The surface we are looking at belongs to an HMA domain-containing protein from Bacteroidota. It centres on a pair of cysteines where a loop turns into a helix, with small glycines between them and a lysine and an arginine nearby. To one side lies a loop bearing a tyrosine, and to the other an acidic strand.

Here is the target: MKTSKFKTNAKCGGCVARIGEKLDKMIPGQQWDIDLTTPERILTVTSDEPDDKIVAAVVDAGYKAEKL

And here is the starting binder, an antibody Fv: VH: EVQLVQSGAEVKKPGESLKISCKGSGYTSNRYYIGWVRQMPGKGLEWMGYIAMSRLGARYSEKFKVQVTISADKSISTAYLQWSSLKASDTAMYYCARASLLSGYDFAYDVWGQGTLVTVSS VL: DIVMTQTPLSLSVTPGQPASISCRSSQSVVDPAGYTYLHWYLQKPGQSPQLLIYEVSNRASGVPDRFSGSGSGTDFTLKISRVEAEDVGVYYCMQDLEVPHTFGQGTKVEIK

Predicted complex (target, then binder):
Amino acid sequence: MKTSKFKTNAKCGGCVARIGEKLDKMIPGQQWDIDLTTPERILTVTSDEPDDKIVAAVVDAGYKAEKL
Amino acid sequence: EVQLVQSGAEVKKPGESLKISCKGSGYTSNRYYIGWVRQMPGKGLEWMGYIAMSRLGARYSEKFKVQVTISADKSISTAYLQWSSLKASDTAMYYCARASLLSGYDFAYDVWGQGTLVTVSS
Amino acid sequence: DIVMTQTPLSLSVTPGQPASISCRSSQSVVDPAGYTYLHWYLQKPGQSPQLLIYEVSNRASGVPDRFSGSGSGTDFTLKISRVEAEDVGVYYCMQDLEVPHTFGQGTKVEIK
Repeated sequence: MKTSKFKTNAKCGGCVARIGEKLDKMIPGQQWDIDLTTPERILTVTSDEPDDKIVAAVVDAGYKAEKL
Repeated sequence: EVQLVQSGAEVKKPGESLKISCKGSGYTSNRYYIGWVRQMPGKGLEWMGYIAMSRLGARYSEKFKVQVTISADKSISTAYLQWSSLKASDTAMYYCARASLLSGYDFAYDVWGQGTLVTVSS
Repeated sequence: DIVMTQTPLSLSVTPGQPASISCRSSQSVVDPAGYTYLHWYLQKPGQSPQLLIYEVSNRASGVPDRFSGSGSGTDFTLKISRVEAEDVGVYYCMQDLEVPHTFGQGTKVEIK
């Protein structure tokens, strides 16, 4: 298990829900969160998944992620 | 079934403090936020702010940011709206509403409390 | 802040006739993935607001198909194909793309 952080372009609750749909398929148990209160809209993920797979899931939802 | 039950009507005097509550039930996850909406007598809806239940982060309309505090106790699925010193101009109906952060829901404030009438008069 | 402007502010309708309410946003309510965060609410007399239409055109659960929404960019419309007595109340458009979330001024619909 490792914790990774990503800057995202999520803006709203709907963005979080759509990203979460993709992430929940690969990271069951809600081991991620997106903080909409910061300018960077930081996605925090605790999992065994590679960073590239996490970024791909965010992109598949229609958004962007950049590893911090 | 998701429900929001608000605390009862309040009659207060200017300068008094007040904390009203919004208790949720029927949730399967903490991935939602609770918004607070003011409706002054005979007026429209005004969004005051929300609190995200997962990490208890709050965001405010600039108009209300220094006038109220939004908080929650996620162990009992309850959000709060709080004034340290009420004014007569705070007389209004206050609604709480839930927005889900999960896919498969309506992606809007889809569940509303019944409202809490707050009357502030000398 | 995104300002939501409704027209008309009041509407008196003969039962069975159509009604149309316009909502304009002062800036785009579209997210980076192309989804539009424009919603419609009805507040019946003495009741809490209720969701009617989410994301421009999707009816909420239990909402009759005489209600429809349309629009894009910054111009949106709610239509009621045949107004019934139970449709009286105040209709609000709302955006929740950006904080602060904002409502339009409301459109009061009455039966004449």

Numbering runs sequentially along each chain. Binder residues are marked heavy or light, and unmarked residues are the target's. All structures and outcomes here are a model's predictions, plausible but untested by experiment. We compare each variant with the reference, the best design up to that point.

## Variant 1: heavy 99, light 37

We begin with heavy Ala99Met and light Tyr37Glu, and computed binding goes up. The light-chain tyrosine, in CDR-L1, lies against Cys12 and Gly14 and hydrogen-bonds to Arg18 and the Cys15 backbone. Glutamate keeps the Cys12 contact and forms a salt bridge with Arg18, as light Asp31 now does too. The methionine just reaches Gly13, where alanine had no steady partner, and heavy Tyr33 engages Leu36. Negative charge around Arg18 plausibly helps, though we cannot separate the mutations. Both enter the reference.

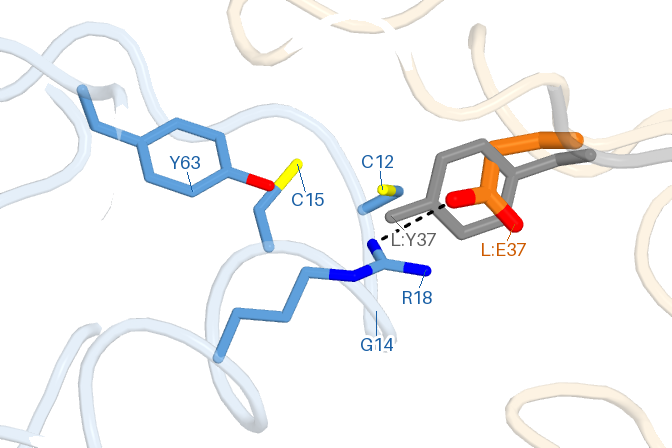
Light Tyr37Glu beside Cys12, Cys15 and Arg18, with the old side chain gray, the new one orange and target residues blue. These views use one predicted model apiece and draw its polar contacts as dashes; the text counts only contacts that most of the models share.

## Variant 2: heavy 58, light 37 and 96

With heavy Ala58Ser, light Glu37Met and light Asp96Phe, the modelled interface deteriorates sharply. Methionine still rests on Cys12 but has no charge to offer Arg18, and the light Asp31 salt bridge disappears too. The other mutated positions only graze the target, before and after. Lost charge pairing is a likely contributor, despite a new hydrogen bond from light Tyr35 to Arg18.

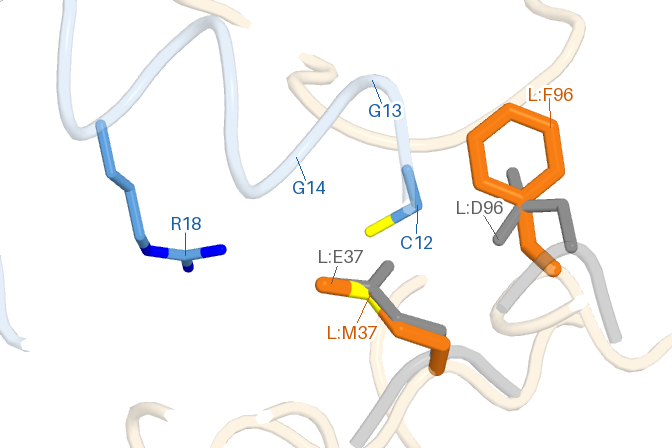
Light Glu37Met and light Asp96Phe with Cys12, Gly13, Gly14 and Arg18.

## Variant 3: light 96

What about light Asp96Met alone? Computed binding holds about level, and the reference stays. Either side chain at this CDR-L3 position merely brushes Cys12, so the negative charge appears dispensable. Heavy Ser54 loses its hydrogen bond to Asp33 at no evident cost.

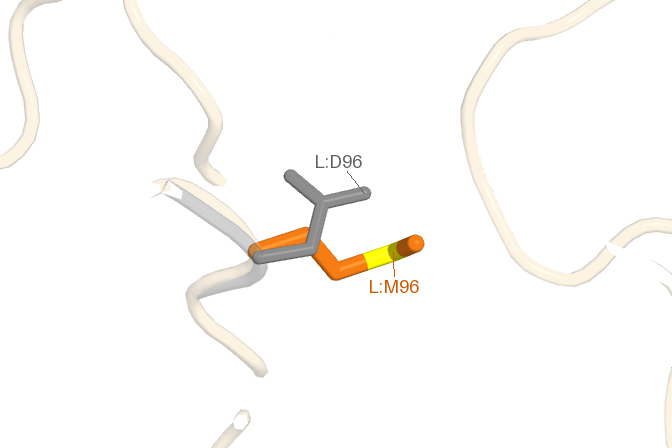
Light Asp96Met, with no target residue near enough to be drawn.

## Variant 4: heavy 101, light 96

Pair heavy Leu101Gly with light Asp96Asn, and computed binding goes down. The CDR-H3 leucine covers Gly13 and Val16 on the target helix, whereas glycine, with no side chain, manages only a faint contact with Ala17. The asparagine skims Cys12 as aspartate did. Lost hydrophobic packing is the likelier cause, and new contacts from heavy Tyr33 and heavy Tyr50 do not make up for it.

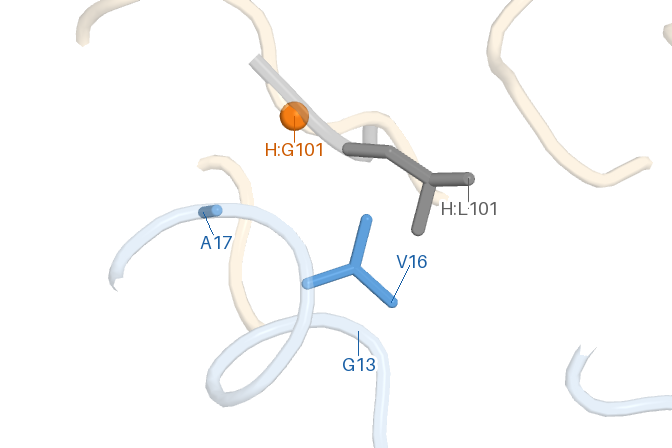
Heavy Leu101Gly next to Gly13, Val16 and Ala17.

## Variant 5: heavy 102

Next door, heavy Leu102Glu leaves the modelled interface about as good as before. Leucine hardly reaches Ala17, and glutamate only grazes Ala17 and Gln30, which suggests a peripheral position tolerant of very different chemistry. Heavy Phe107 gains contact with Arg18 while heavy Tyr33 loses its hydrogen bond to Leu36. We keep the leucine.

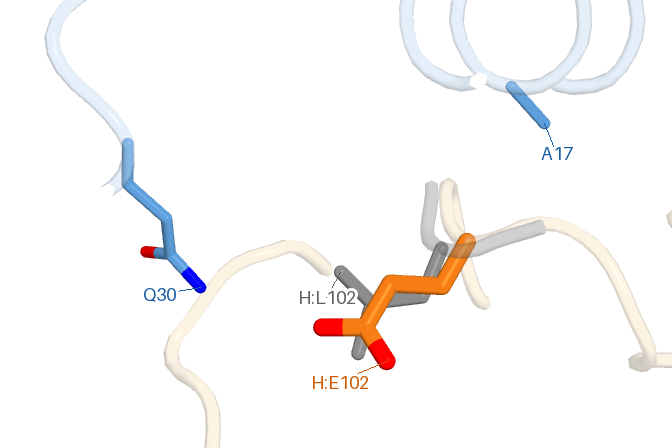
Heavy Leu102Glu with Ala17 and Gln30.

## Variant 6: heavy 31 and 59, light 37

Now take heavy Arg31Leu, heavy Arg59Phe and the reversion light Glu37Tyr. Computed binding drops steeply, and the binder shifts on the target. At heavy 31, arginine lies against Trp32 and hydrogen-bonds to its backbone, while leucine finds no lasting contact. The restored tyrosine regains Gly14 but trades the Arg18 salt bridge for a hydrogen bond. Phenylalanine adds Leu36 to the existing Thr37 contact, yet heavy Tyr33 releases Leu36 and heavy Ser54 loses its bond to Asp33. The damage may come from both the strand and helix sides.

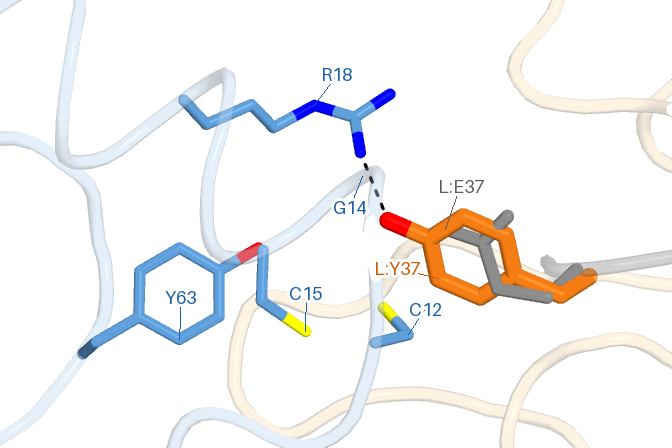
Light Glu37Tyr among Cys12, Gly14, Cys15 and Arg18.

## Variant 7: heavy 31, light 31 and 32

Heavy Arg31Ala, light Asp31Leu and light Pro32Thr together make the modelled interface deteriorate badly. The binder cannot be placed reliably, so we know only what is at stake. The arginine holds Trp32, the aspartate pairs with Arg18 and hydrogen-bonds to Tyr63, and the proline nestles against Asn9, Lys11 and Tyr63. Disturbing them all at once is probably too much.

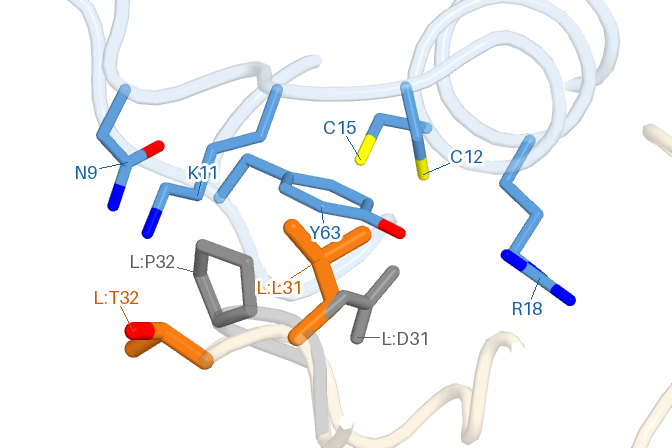
Light Asp31Leu and light Pro32Thr, laid onto the reference pose, near Asn9, Lys11, Arg18 and Tyr63.

## Variant 8: heavy 59

Computed binding is essentially unchanged by heavy Arg59Leu, in CDR-H2. Leucine leans on Thr37 just as arginine does, so this contact seems to depend on the carbon portion of the side chain rather than its charge. The reference keeps arginine.

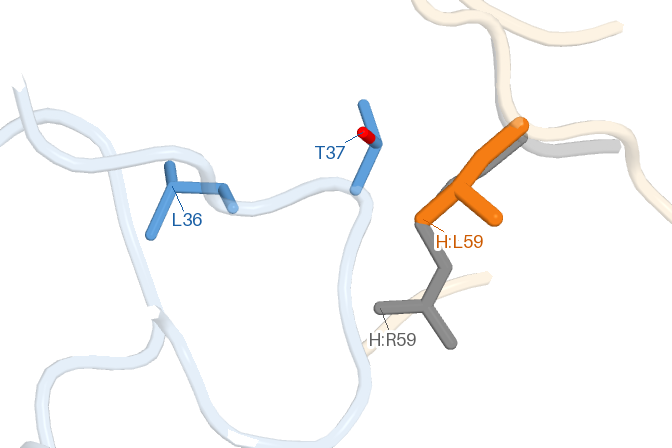
Heavy Arg59Leu beside Leu36 and Thr37.

## Variant 9: heavy 101, light 32 and 96

Combining heavy Leu101Ile, light Pro32Val and light Asp96Val sends computed binding far down. Isoleucine preserves the contacts with Gly13 and Val16, and light 96 still just brushes Cys12. The clearest loss is at light 32, where valine keeps Tyr63 but gives up Asn9 and Lys11. Proline's ring may both fit this spot and brace CDR-L1, although the other mutations could share the blame.

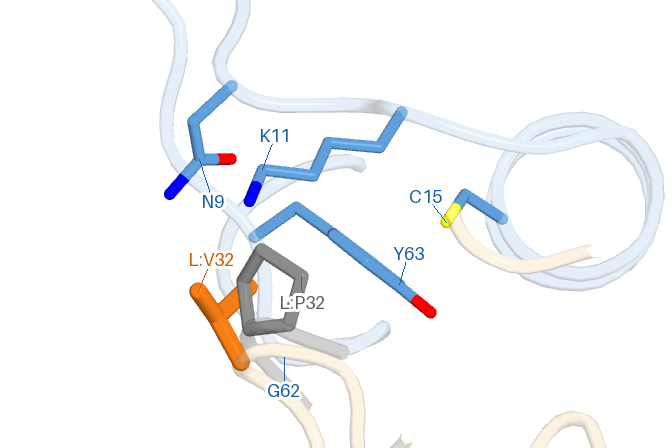
Light Pro32Val with Asn9, Lys11 and Tyr63.

## Variant 10: light 33

With light Ala33Thr alone, the modelled interface deteriorates. Threonine retains alanine's packing against Gly62 and Tyr63 and even adds a hydrogen bond to Tyr63, so the contacts do not explain the result. Perhaps a larger, branched side chain sits awkwardly against this loop.

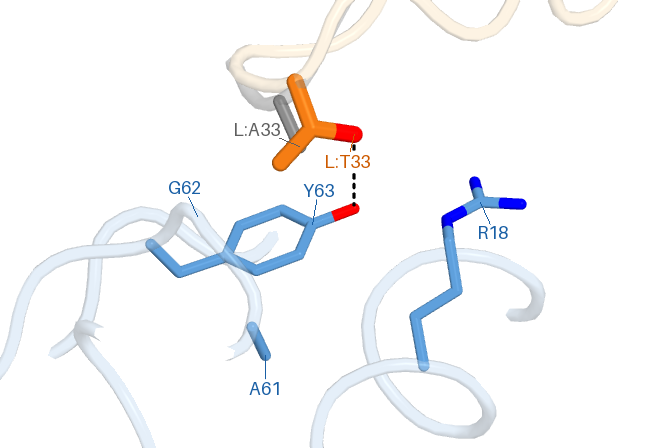
Light Ala33Thr near Ala61, Gly62 and Tyr63.

## Variant 11: heavy 33 and 57, light 97

Here we have heavy Tyr33Ile, heavy Gly57Leu and light Leu97Gln, and computed binding falls a long way. Isoleucine loses the tyrosine's packing and backbone hydrogen bond at Leu36. At light 97, leucine rests against Lys11, but glutamine only skims it and Cys12. The new leucine at heavy 57 meets Thr37 more fully than glycine does, apparently too little to offset those losses.

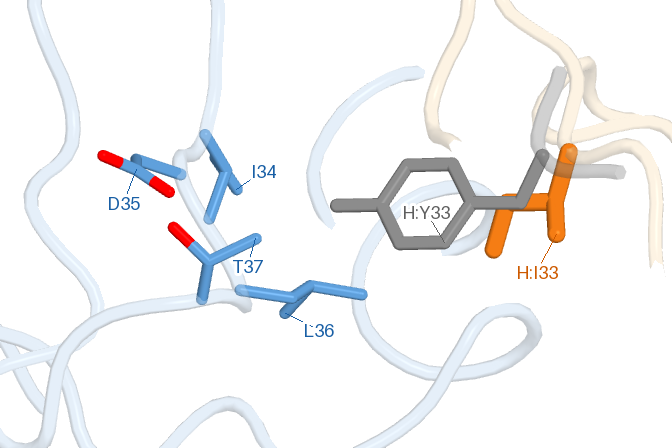
Heavy Tyr33Ile alongside Ile34, Asp35, Leu36 and Thr37.

## Variant 12: light 96

Computed binding goes down with light Asp96Ile. Contact with Cys12 stays marginal, and heavy Arg55 actually gains a salt bridge to Asp35, so the contacts offer no explanation. Since methionine is tolerated here, lost charge is an unlikely cause. Branching next to the backbone may strain the loop, which would also fit the earlier variant carrying valine here.

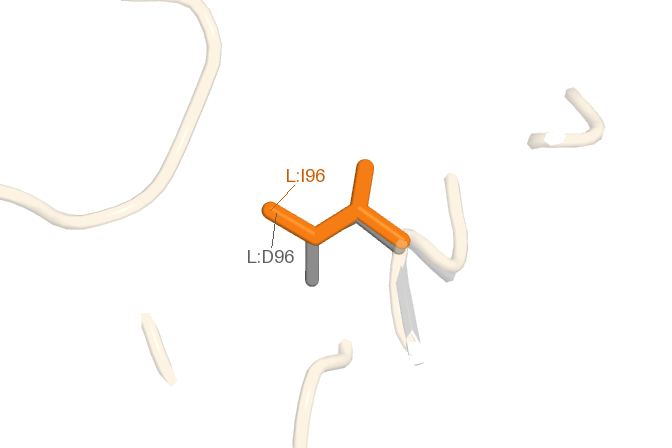
Light Asp96Ile, with no target residue within drawing distance.

## Variant 13: heavy 31

Heavy Arg31Lys, in CDR-H1, improves the modelled interface and joins the reference. Lysine packs against Trp32 and hydrogen-bonds to its backbone just as arginine does, so the contacts do not reveal why it is preferred. Its slimmer charged tip may simply settle more easily by the strand.

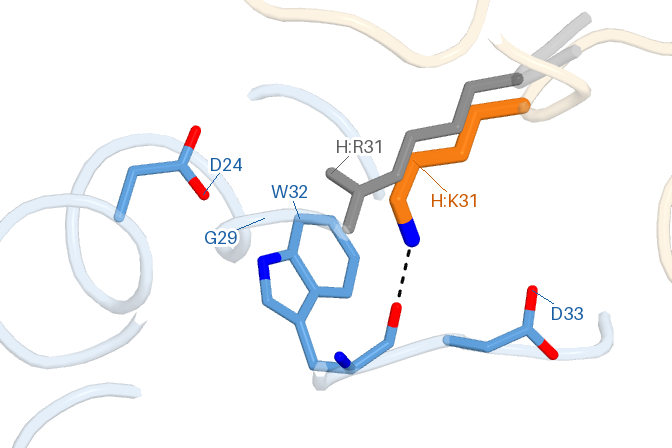
Heavy Arg31Lys with Asp24, Gly29, Trp32 and Asp33.

## Variant 14: heavy 103, light 37 and 97

Add heavy Ser103Tyr, light Glu37Phe and light Leu97Val, and computed binding declines. Tyrosine builds on serine's contact with Glu21, adding a hydrogen bond and reaching Ala17. Phenylalanine covers Cys12 and Gly14, but Arg18 loses its salt bridges to light 37 and light Asp31. The shorter valine scarcely reaches Lys11 and Cys12, where leucine packs. The light-chain losses seem to outweigh the added contacts.

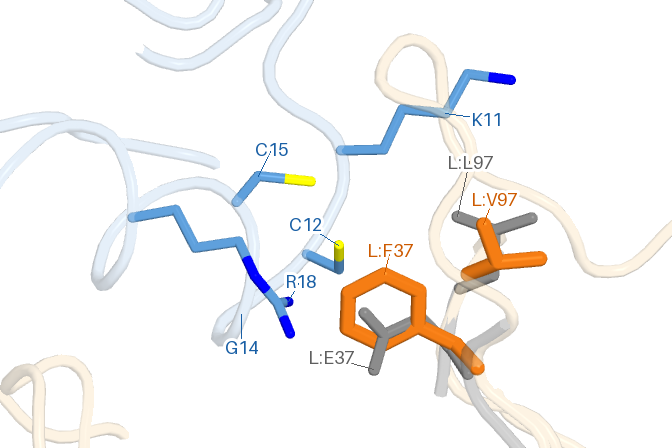
Light Glu37Phe and light Leu97Val around Lys11, Cys12, Gly14 and Arg18.

## Variant 15: heavy 33, 58 and 107

With heavy Tyr33Trp, heavy Ala58Thr and heavy Phe107Asn, computed binding goes up, and all three enter the reference. Tryptophan gives up tyrosine's hydrogen bond but spreads from Leu36 to Cys12 and Gly13, while heavy Arg59 takes over bonding to the Leu36 backbone. Threonine, like alanine, only grazes Thr37. Asparagine keeps phenylalanine's Gly14 contact but loses Ala17, and heavy Met99 no longer packs against Gly13. The broad indole ring is an attractive explanation, though it is not tested alone.

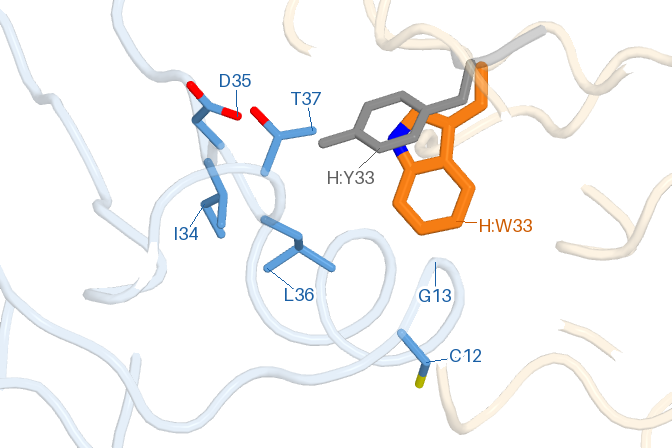
Heavy Tyr33Trp with Cys12, Gly13 and Leu36.

## Variant 16: heavy 55

Heavy Arg55Asn makes no appreciable difference to computed binding, so arginine stays. That arginine forms a salt bridge with Asp33 and lies against Asp35, while asparagine offers a hydrogen bond to Asp33. Elsewhere, heavy Lys31 picks up Gly29 and heavy Tyr50 leaves Thr37. A neutral polar partner appears sufficient at this part of the acidic strand.

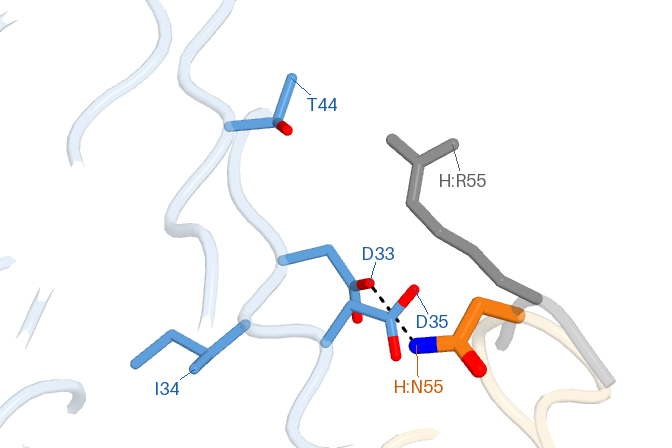
Heavy Arg55Asn near Asp33, Asp35 and Thr44.

## What this target wants

The best design overall is variant 15, with computed binding far above the start and a confidently modelled interface. It carries light Tyr37Glu and, on the heavy chain, Arg31Lys, Tyr33Trp, Ala58Thr, Ala99Met and Phe107Asn.

Here is its sequence: VH: EVQLVQSGAEVKKPGESLKISCKGSGYTSNKYWIGWVRQMPGKGLEWMGYIAMSRLGTRYSEKFKVQVTISADKSISTAYLQWSSLKASDTAMYYCARMSLLSGYDNAYDVWGQGTLVTVSS VL: DIVMTQTPLSLSVTPGQPASISCRSSQSVVDPAGYTELHWYLQKPGQSPQLLIYEVSNRASGVPDRFSGSGSGTDFTLKISRVEAEDVGVYYCMQDLEVPHTFGQGTKVEIK

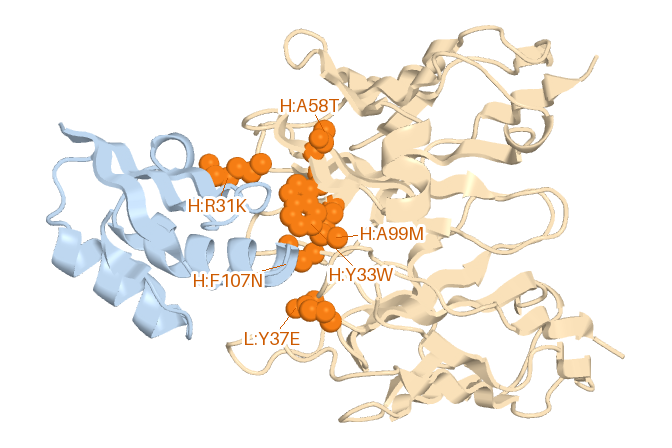
The whole final complex, with the target pale blue, the binder pale orange and side chains that differ from the start as orange spheres.

The predictions favor acidic side chains around Arg18, supplied by light Asp31, light Glu37 and light Glu55. Beside them, they favor close hydrophobic cover: heavy Leu101 over Gly13 and Val16, a large aromatic at heavy 33 spanning Cys12, Gly13 and Leu36, and light Leu97 against Lys11 and Cys12. Near Tyr63, they prefer compact residues, light Pro32 and light Ala33. At the Trp32 backbone, they favor a long hydrogen-bond donor at heavy 31, with lysine ahead of arginine.

Heavy 55, 59 and 102 each tolerate a change of chemistry in the model. What the predictions discourage is removing the charge at light 37, stripping away the hydrophobic cover, or putting side chains that branch near the backbone at light 32, 33 or 96. Several of these preferences rest on combined mutations, so treat them as inferences, and remember that an extra hydrogen bond or salt bridge need not raise computed binding.